Editing a nanobody against a Natrinema output domain

The target was the halobacterial output domain-containing protein from Natrinema: MIVRQIEGSDSPSQTVLRAVATETNTPVLELEPLYDTIDPEALNTLVTGNGAVRVAFDYQDFTVTVDAERVVLE

The starting nanobody, numbered sequentially along its chain: EVQLVESGGGLVEAGGSLRLSCVASGLTLSRYNMAWFRQVPGQEREFVSHIFPKGTATYYADSVKGRFTISRDNAKNAMYLQMNELKPDDTAVYYCAASTSVIYPDGSSSGTIFWGQGTQVTVSS

Predicted structure:
Amino acid sequence: MIVRQIEGSDSPSQTVLRAVATETNTPVLELEPLYDTIDPEALNTLVTGNGAVRVAFDYQDFTVTVDAERVVLE
Amino acid sequence: EVQLVESGGGLVEAGGSLRLSCVASGLTLSRYNMAWFRQVPGQEREFVSHIFPKGTATYYADSVKGRFTISRDNAKNAMYLQMNELKPDDTAVYYCAASTSVIYPDGSSSGTIFWGQGTQVTVSS
């Protein structure tokens, strides 16, 4: 289980990409496009908007969970 | 023409399980955002769960998280809601919904939302 805090200057989707790139030792440009799994703008809107929304999906062999504060890779 | 038909509702004792189905016609399930909402008479429609058209992405209302699982079967053009550990508070009419855009928890979308007719779930104490 890998936990990454979402920094104030980064979007949730950027945090997902950076976390996966780091854990796989793979440049972001060589990852499967996140858009093919989940619309990054929709992800960002859902987790930064009102309400307690947590989004989960499979990406690059991780189960990824995202909320307003963190990204979790499992 | 888009039609969504829910089934699998019924009467169940608290702690029990039900599996709801939503079969779509006139749309390709893998191209649509799909969601479950529920409504108790006299109350506003409440968000339950959402599944994105691409991949396995999902989100849930806090009240059902850990108990309900949304899924889809592309071969049957169907979406499902597995409901476990049912409580009397889960009693409602359950509706499936579809849109080309994300369906937000408040029931809004930038695209047209298609709704099913609803299926009644009643959880006895």

All structures and outcomes here are a model's predictions, plausible but never checked by measurement.

1. The first mutant combined K54A and A57I in the binder's CDR2. K54 had only grazed target D36 and T37, while A57 rested against target I38. As a result of the pair, predicted affinity was lost relative to the starting design, which remained the reference. The model could not place the mutant reliably. Branched isoleucine may have been too large for the alanine's space.

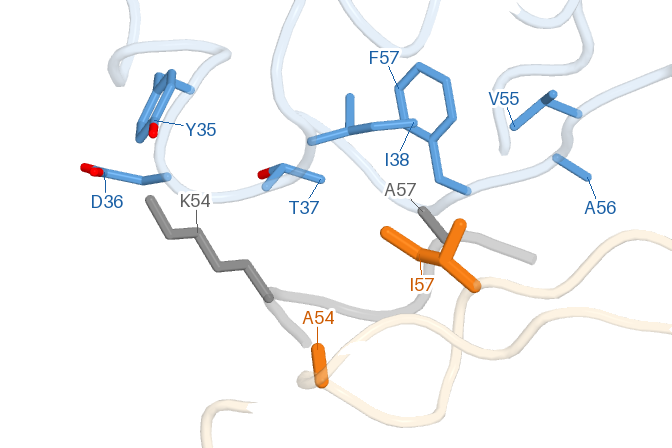
A57I and K54A near target D36, T37 and I38, with old side chains in gray, new ones in orange and target residues in blue. These views use one predicted model apiece and draw its polar contacts as dashes; the text follows the consensus of the predictions, so the two can differ.

2. Y59H and Y104W exchanged two binder rings. Y59, in CDR2, lay against target L46, V53 and V55, and Y104, in CDR3, against target T45 and L46. For predicted binding, the pair was detrimental. No dependable pose emerged. Histidine may have been too small and polar for its hydrophobic patch, or tryptophan too broad for its own.

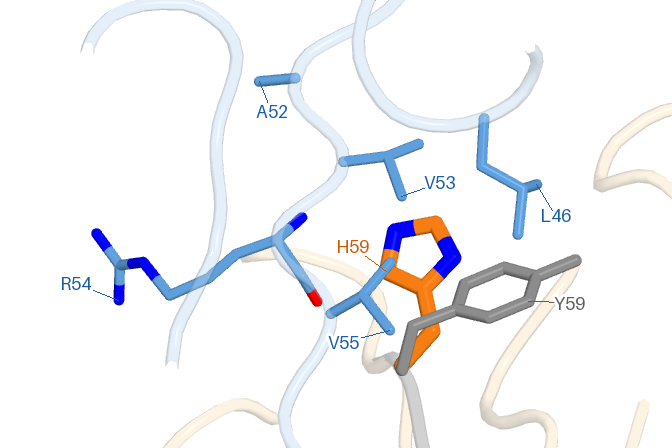
Y59H, laid onto the earlier design's pose, beside target L46, V53 and V55.

3. Next came G55L and Y59D in CDR2. Binder G55 had no steady contact, while Y59 covered target L46, V53 and V55. The complex was predicted to bind less tightly than the reference, and its arrangement was uncertain. Burying a carboxylate against hydrocarbon side chains is costly, which could explain the loss, though leucine may also have strained the loop.

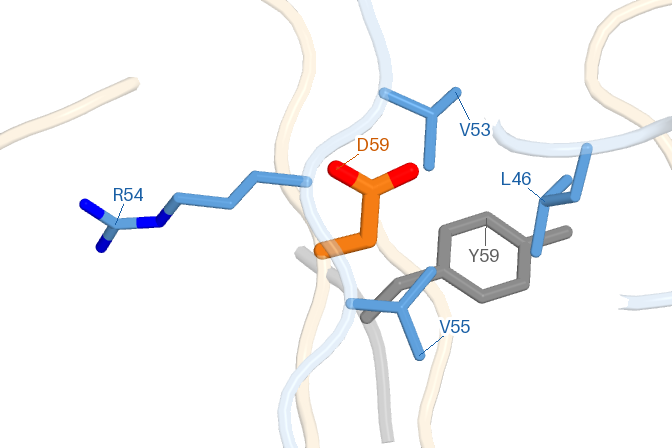
Y59D beside target L46, V53 and V55.

4. Y59F removed the hydroxyl from the ring on target L46, V53 and V55, and I113T changed a CDR3 residue with no steady contact. Modeled together, they appeared to enhance binding, and this mutant became the reference. F59 kept the same partners, suggesting that the ring was sufficient there, and T113 made no lasting contact. The contacts did not explain the gain.

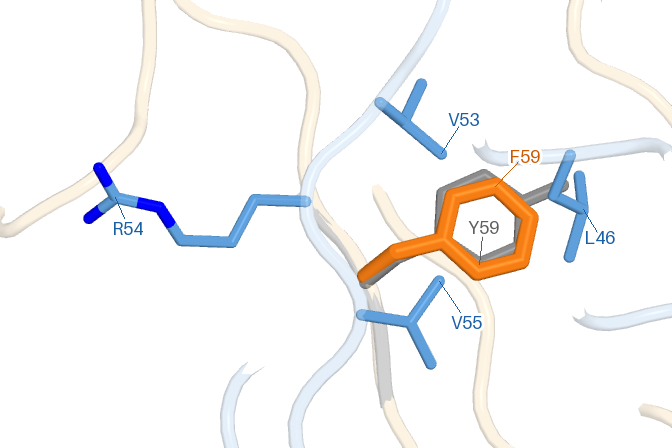
Y59F beside target L46, V53 and V55.

5. F52W enlarged the CDR2 ring that sat on target I38 and L46, while T113I restored the isoleucine away from the interface. Think of this pair as a predicted downgrade. W52 additionally reached target V55, but binder A57 lost target I38, and binder T56 traded its hydrogen bonds to target D58 for a backbone-to-backbone one. The larger ring may have nudged its neighbors aside, though the reversal at 113 could also have mattered.

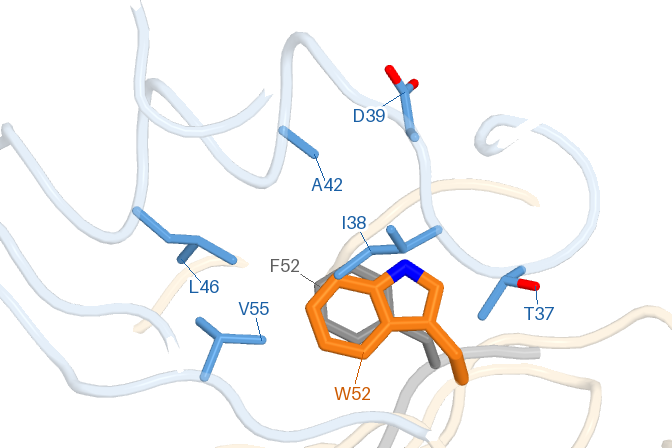
F52W among target I38, L46 and V55.

6. T56V was paired with Y104W. Binder T56 nestled against target D58, hydrogen bonding to its side chain and backbone, and Y104 lay on target T45 and L46. With these edits, much predicted affinity was lost, and the model settled on no pose. Valine has threonine's shape without its hydroxyl, so it probably suited the aspartate poorly. Tryptophan at 104 had now featured in two losses, though never alone.

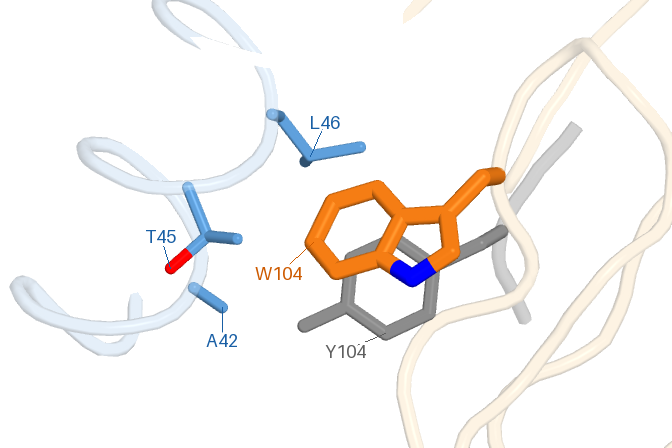
Y104W beside target A42, T45 and L46.

7. F52R and T58S both changed CDR2. F52 touched target I38 and L46, and T58 formed a backbone-to-backbone hydrogen bond with target A56. For modeled binding, the combination was strongly detrimental, leaving no trustworthy pose. Serine could in principle keep a backbone bond, so the likelier cause was arginine's charge on a hydrophobic surface.

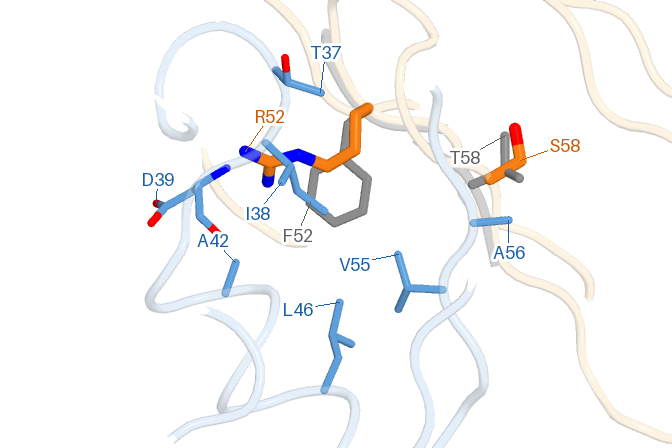
F52R and T58S, laid onto the earlier design's pose, near target I38, L46 and A56.

8. F52L and A57S altered both binder residues resting on target I38. F52 also touched target L46, and in this reference A57 also touched target F57. The complex was expected to bind far less tightly than the reference, and its geometry was unresolved. Leucine may have failed to reproduce the ring's flat surface, while serine brought a hydroxyl into a nonpolar contact.

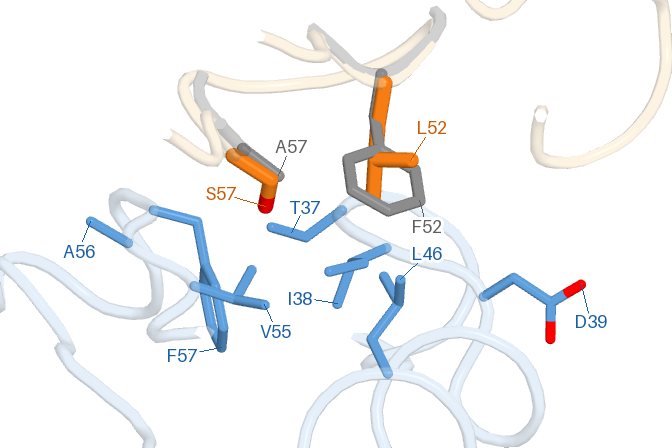
A57S and F52L, laid onto the earlier design's pose, near target I38, L46 and F57.

9. F59L replaced the binder's ring on target L46, V53 and V55, and Y104F took the hydroxyl off its ring on target T45 and L46. In the model, these edits appeared to impair binding. With no reliable pose to inspect, the cause stayed open: leucine may have covered too little of the patch, or the hydroxyl at 104 may have been useful.

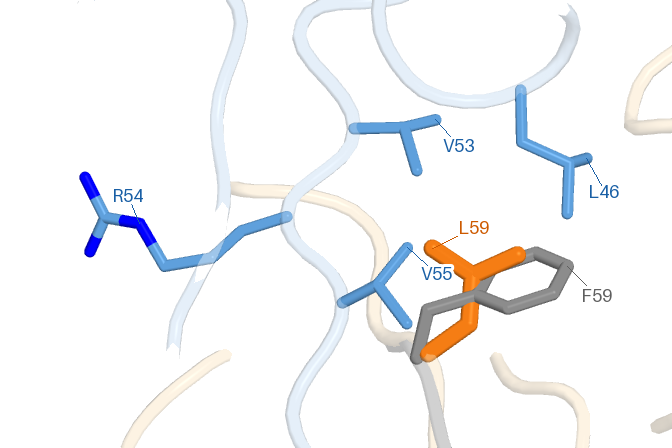
F59L beside target L46, V53 and V55.

10. T56N changed the binder residue hydrogen bonded to target D58, and F59Y returned tyrosine to target L46, V53 and V55. This pair amounted to a predicted upgrade and became the reference. N56 hydrogen bonded to the D58 side chain, binder G55 gained a backbone-to-backbone bond with D58, and binder A57 lost target I38. Y59 kept the same partners. Since swaps in both directions at 59 had accompanied gains, either ring seemed acceptable, and the rearranged bonding around D58 was a plausible source of the benefit.

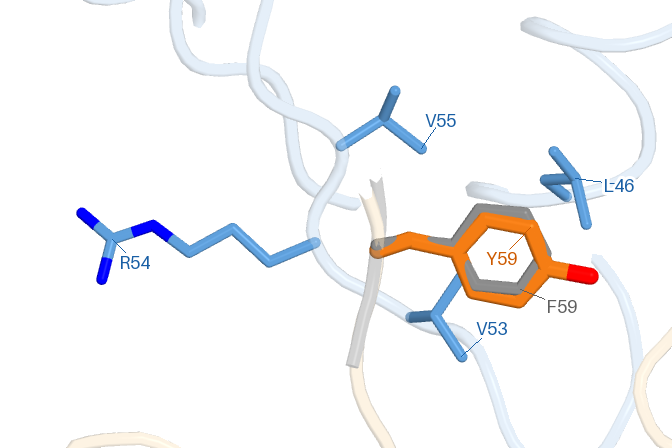
F59Y beside target L46, V53 and V55.

11. The next mutant carried G55D and Y59G. The backbone of binder G55 was now bonded to target D58, and Y59 still covered target L46, V53 and V55. As a result of these edits, predicted affinity fell sharply, and no convincing pose remained. Glycine left nothing to cover the hydrophobic patch, and the new aspartate may have been repelled by D58.

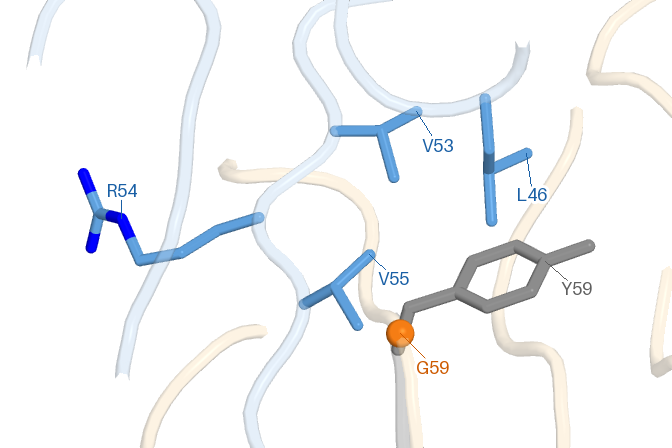
Y59G beside target L46, V53 and V55.

12. R31S changed a CDR1 residue with no steady contact, and K54S shortened the CDR2 lysine that brushed target D36 and T37. For predicted binding, the pair was beneficial, and it was carried forward. S54 sat against target T37 and hydrogen bonded to its backbone. Binder A57 regained target I38, and a backbone-to-backbone bond from N56 to target D58 replaced the bonds G55 and N56 had made there. A short polar side chain probably let the loop settle closer, although R31S may have contributed.

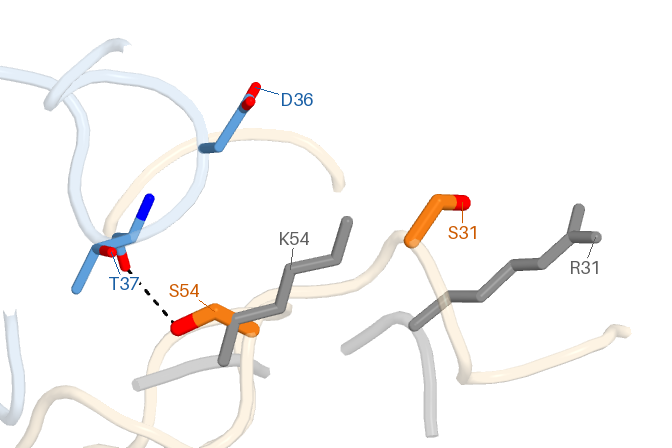
K54S and R31S, with target D36 and T37.

13. F52K was combined with P105L. Binder F52 now touched target A42 as well as I38 and L46, while P105 in CDR3 only skimmed target L46 and V53. The complex was computed to bind much less tightly than the reference, with no well-defined pose. Like arginine before it, lysine offered a charge where the target was hydrophobic. Losing the proline may also have loosened CDR3.

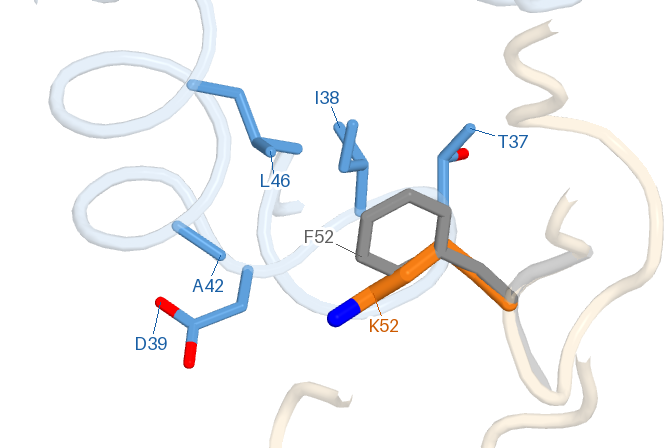
F52K, laid onto the earlier design's pose, near target I38, A42 and L46.

14. S54K and N56S changed the binder's hydrogen bonds to the backbones of target T37 and D58, respectively. The modeled pair appeared to impair binding severely. S56 still bonded to the backbone of D58, but K54 found no steady partner, despite the acidic target D36 nearby. This supported a role for serine at 54, though earlier references had tolerated lysine, so N56S may have shared the cost.

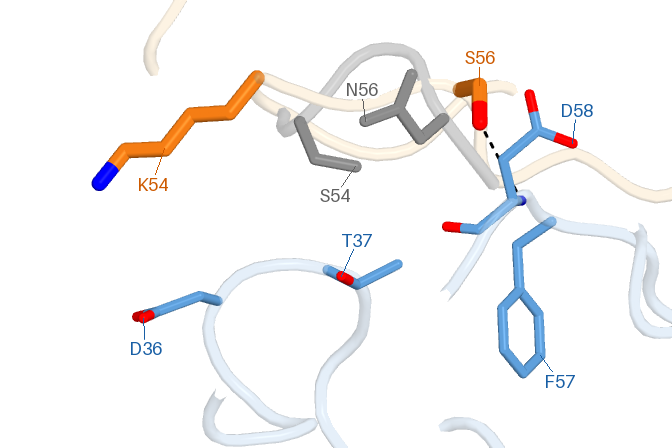
N56S and S54K near target D36, T37 and D58.

15. Y104Q and P105S edited adjacent CDR3 residues. Y104 leaned on T45 and L46 in a target helix, and P105 lightly touched target L46 and V53. Think of this pair as a large predicted downgrade. The model could not position the mutant with confidence. Exchanging a ring and a rigid proline for flexible polar residues plausibly cost both packing and loop shape.

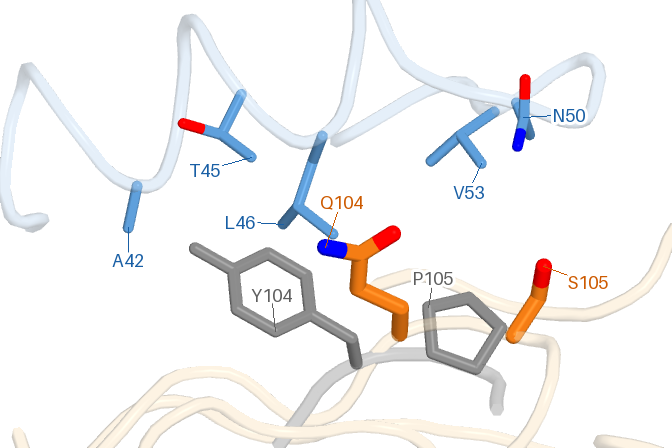
Y104Q and P105S near target T45, L46 and V53.

16. Y59K and V102D introduced charges into the binder, where Y59 met target L46, V53 and V55 and the CDR3 residue V102 met target A42. With these edits, a great deal of predicted affinity was lost, along with any clear pose. Both charges faced nonpolar side chains that could not compensate for shedding water, and the lysine may also have been repelled by target R54.

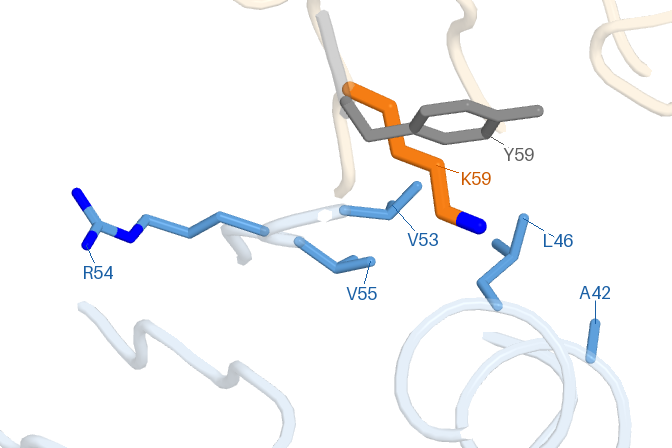
Y59K, laid onto the earlier design's pose, near target L46, V53, R54 and V55.

17. F52G removed the binder's ring from target I38, A42 and L46, while N56F added a ring at the residue whose backbone bonded to target D58. For computed binding, this was highly detrimental, and the pose was uncertain. Glycine probably left a hollow in the hydrophobic contact, which a phenylalanine beside an aspartate was unlikely to offset.

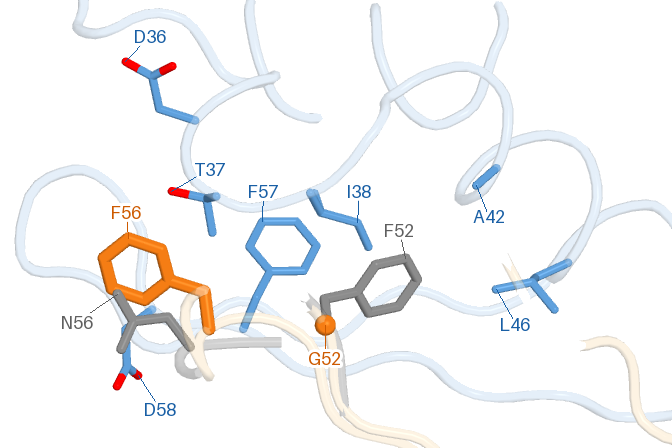
N56F and F52G, laid onto the earlier design's pose, near target I38, A42, L46 and D58.

18. S54H and A57T enlarged two small CDR2 residues. S54 was bonded to the backbone of target T37, and A57 was tucked against target I38 and F57. The complex was predicted to bind far less tightly than the reference, and no pose was dependable. Histidine may have been too bulky to replace serine, and branched threonine may have crowded position 57, as isoleucine might have earlier.

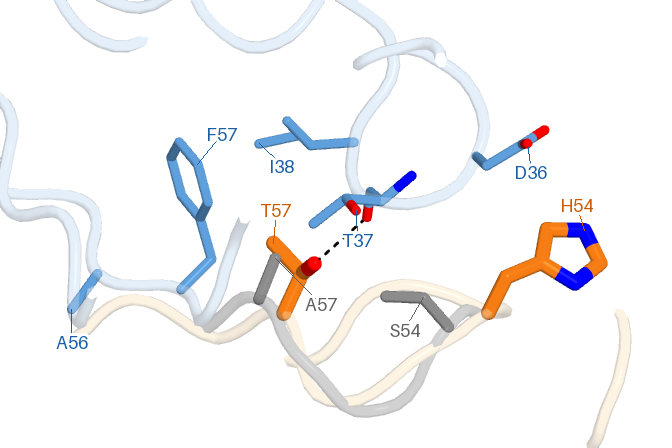
A57T and S54H near target T37, I38 and F57.

The best design was mutant 12, which carried R31S, K54S, T56N and I113T. It was predicted to bind far better than the start, with moderate confidence in the modeled interface.

Its sequence: EVQLVESGGGLVEAGGSLRLSCVASGLTLSSYNMAWFRQVPGQEREFVSHIFPSGNATYYADSVKGRFTISRDNAKNAMYLQMNELKPDDTAVYYCAASTSVIYPDGSSSGTTFWGQGTQVTVSS

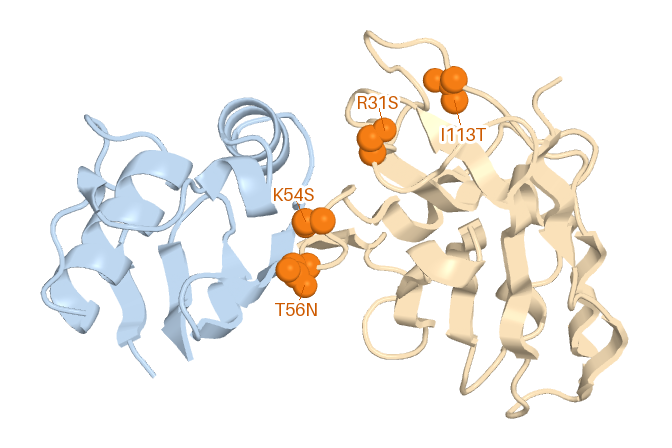
The whole final complex, with the target in pale blue, the binder in pale orange and side chains that differ from the start as orange spheres.

The predictions favor a binder that covers the hydrophobic surface around target L46 with aromatic rings: phenylalanine at binder 52 against target I38, A42 and L46, tyrosine or phenylalanine at 59 against target L46, V53 and V55, and tyrosine at 104 against target T45 and L46. Smaller nonpolar residues complete the cover, with binder V102 on target A42 and binder A57 on target I38 and F57.

Along the edge, they favor compact residues and backbone hydrogen bonds: binder S54 to target T37, binder N56 to target D58, and binder T58 to target A56. Binder G55 and P105 seem worth keeping, possibly for loop shape.

They disfavor charges or glycine in place of the rings at binder 52 and 59, a charge at 102, tryptophan at 52 or 104, hydrophobic side chains at 56, and anything larger than alanine at 57. Because every mutant carried two edits, these preferences for individual positions remain inferences.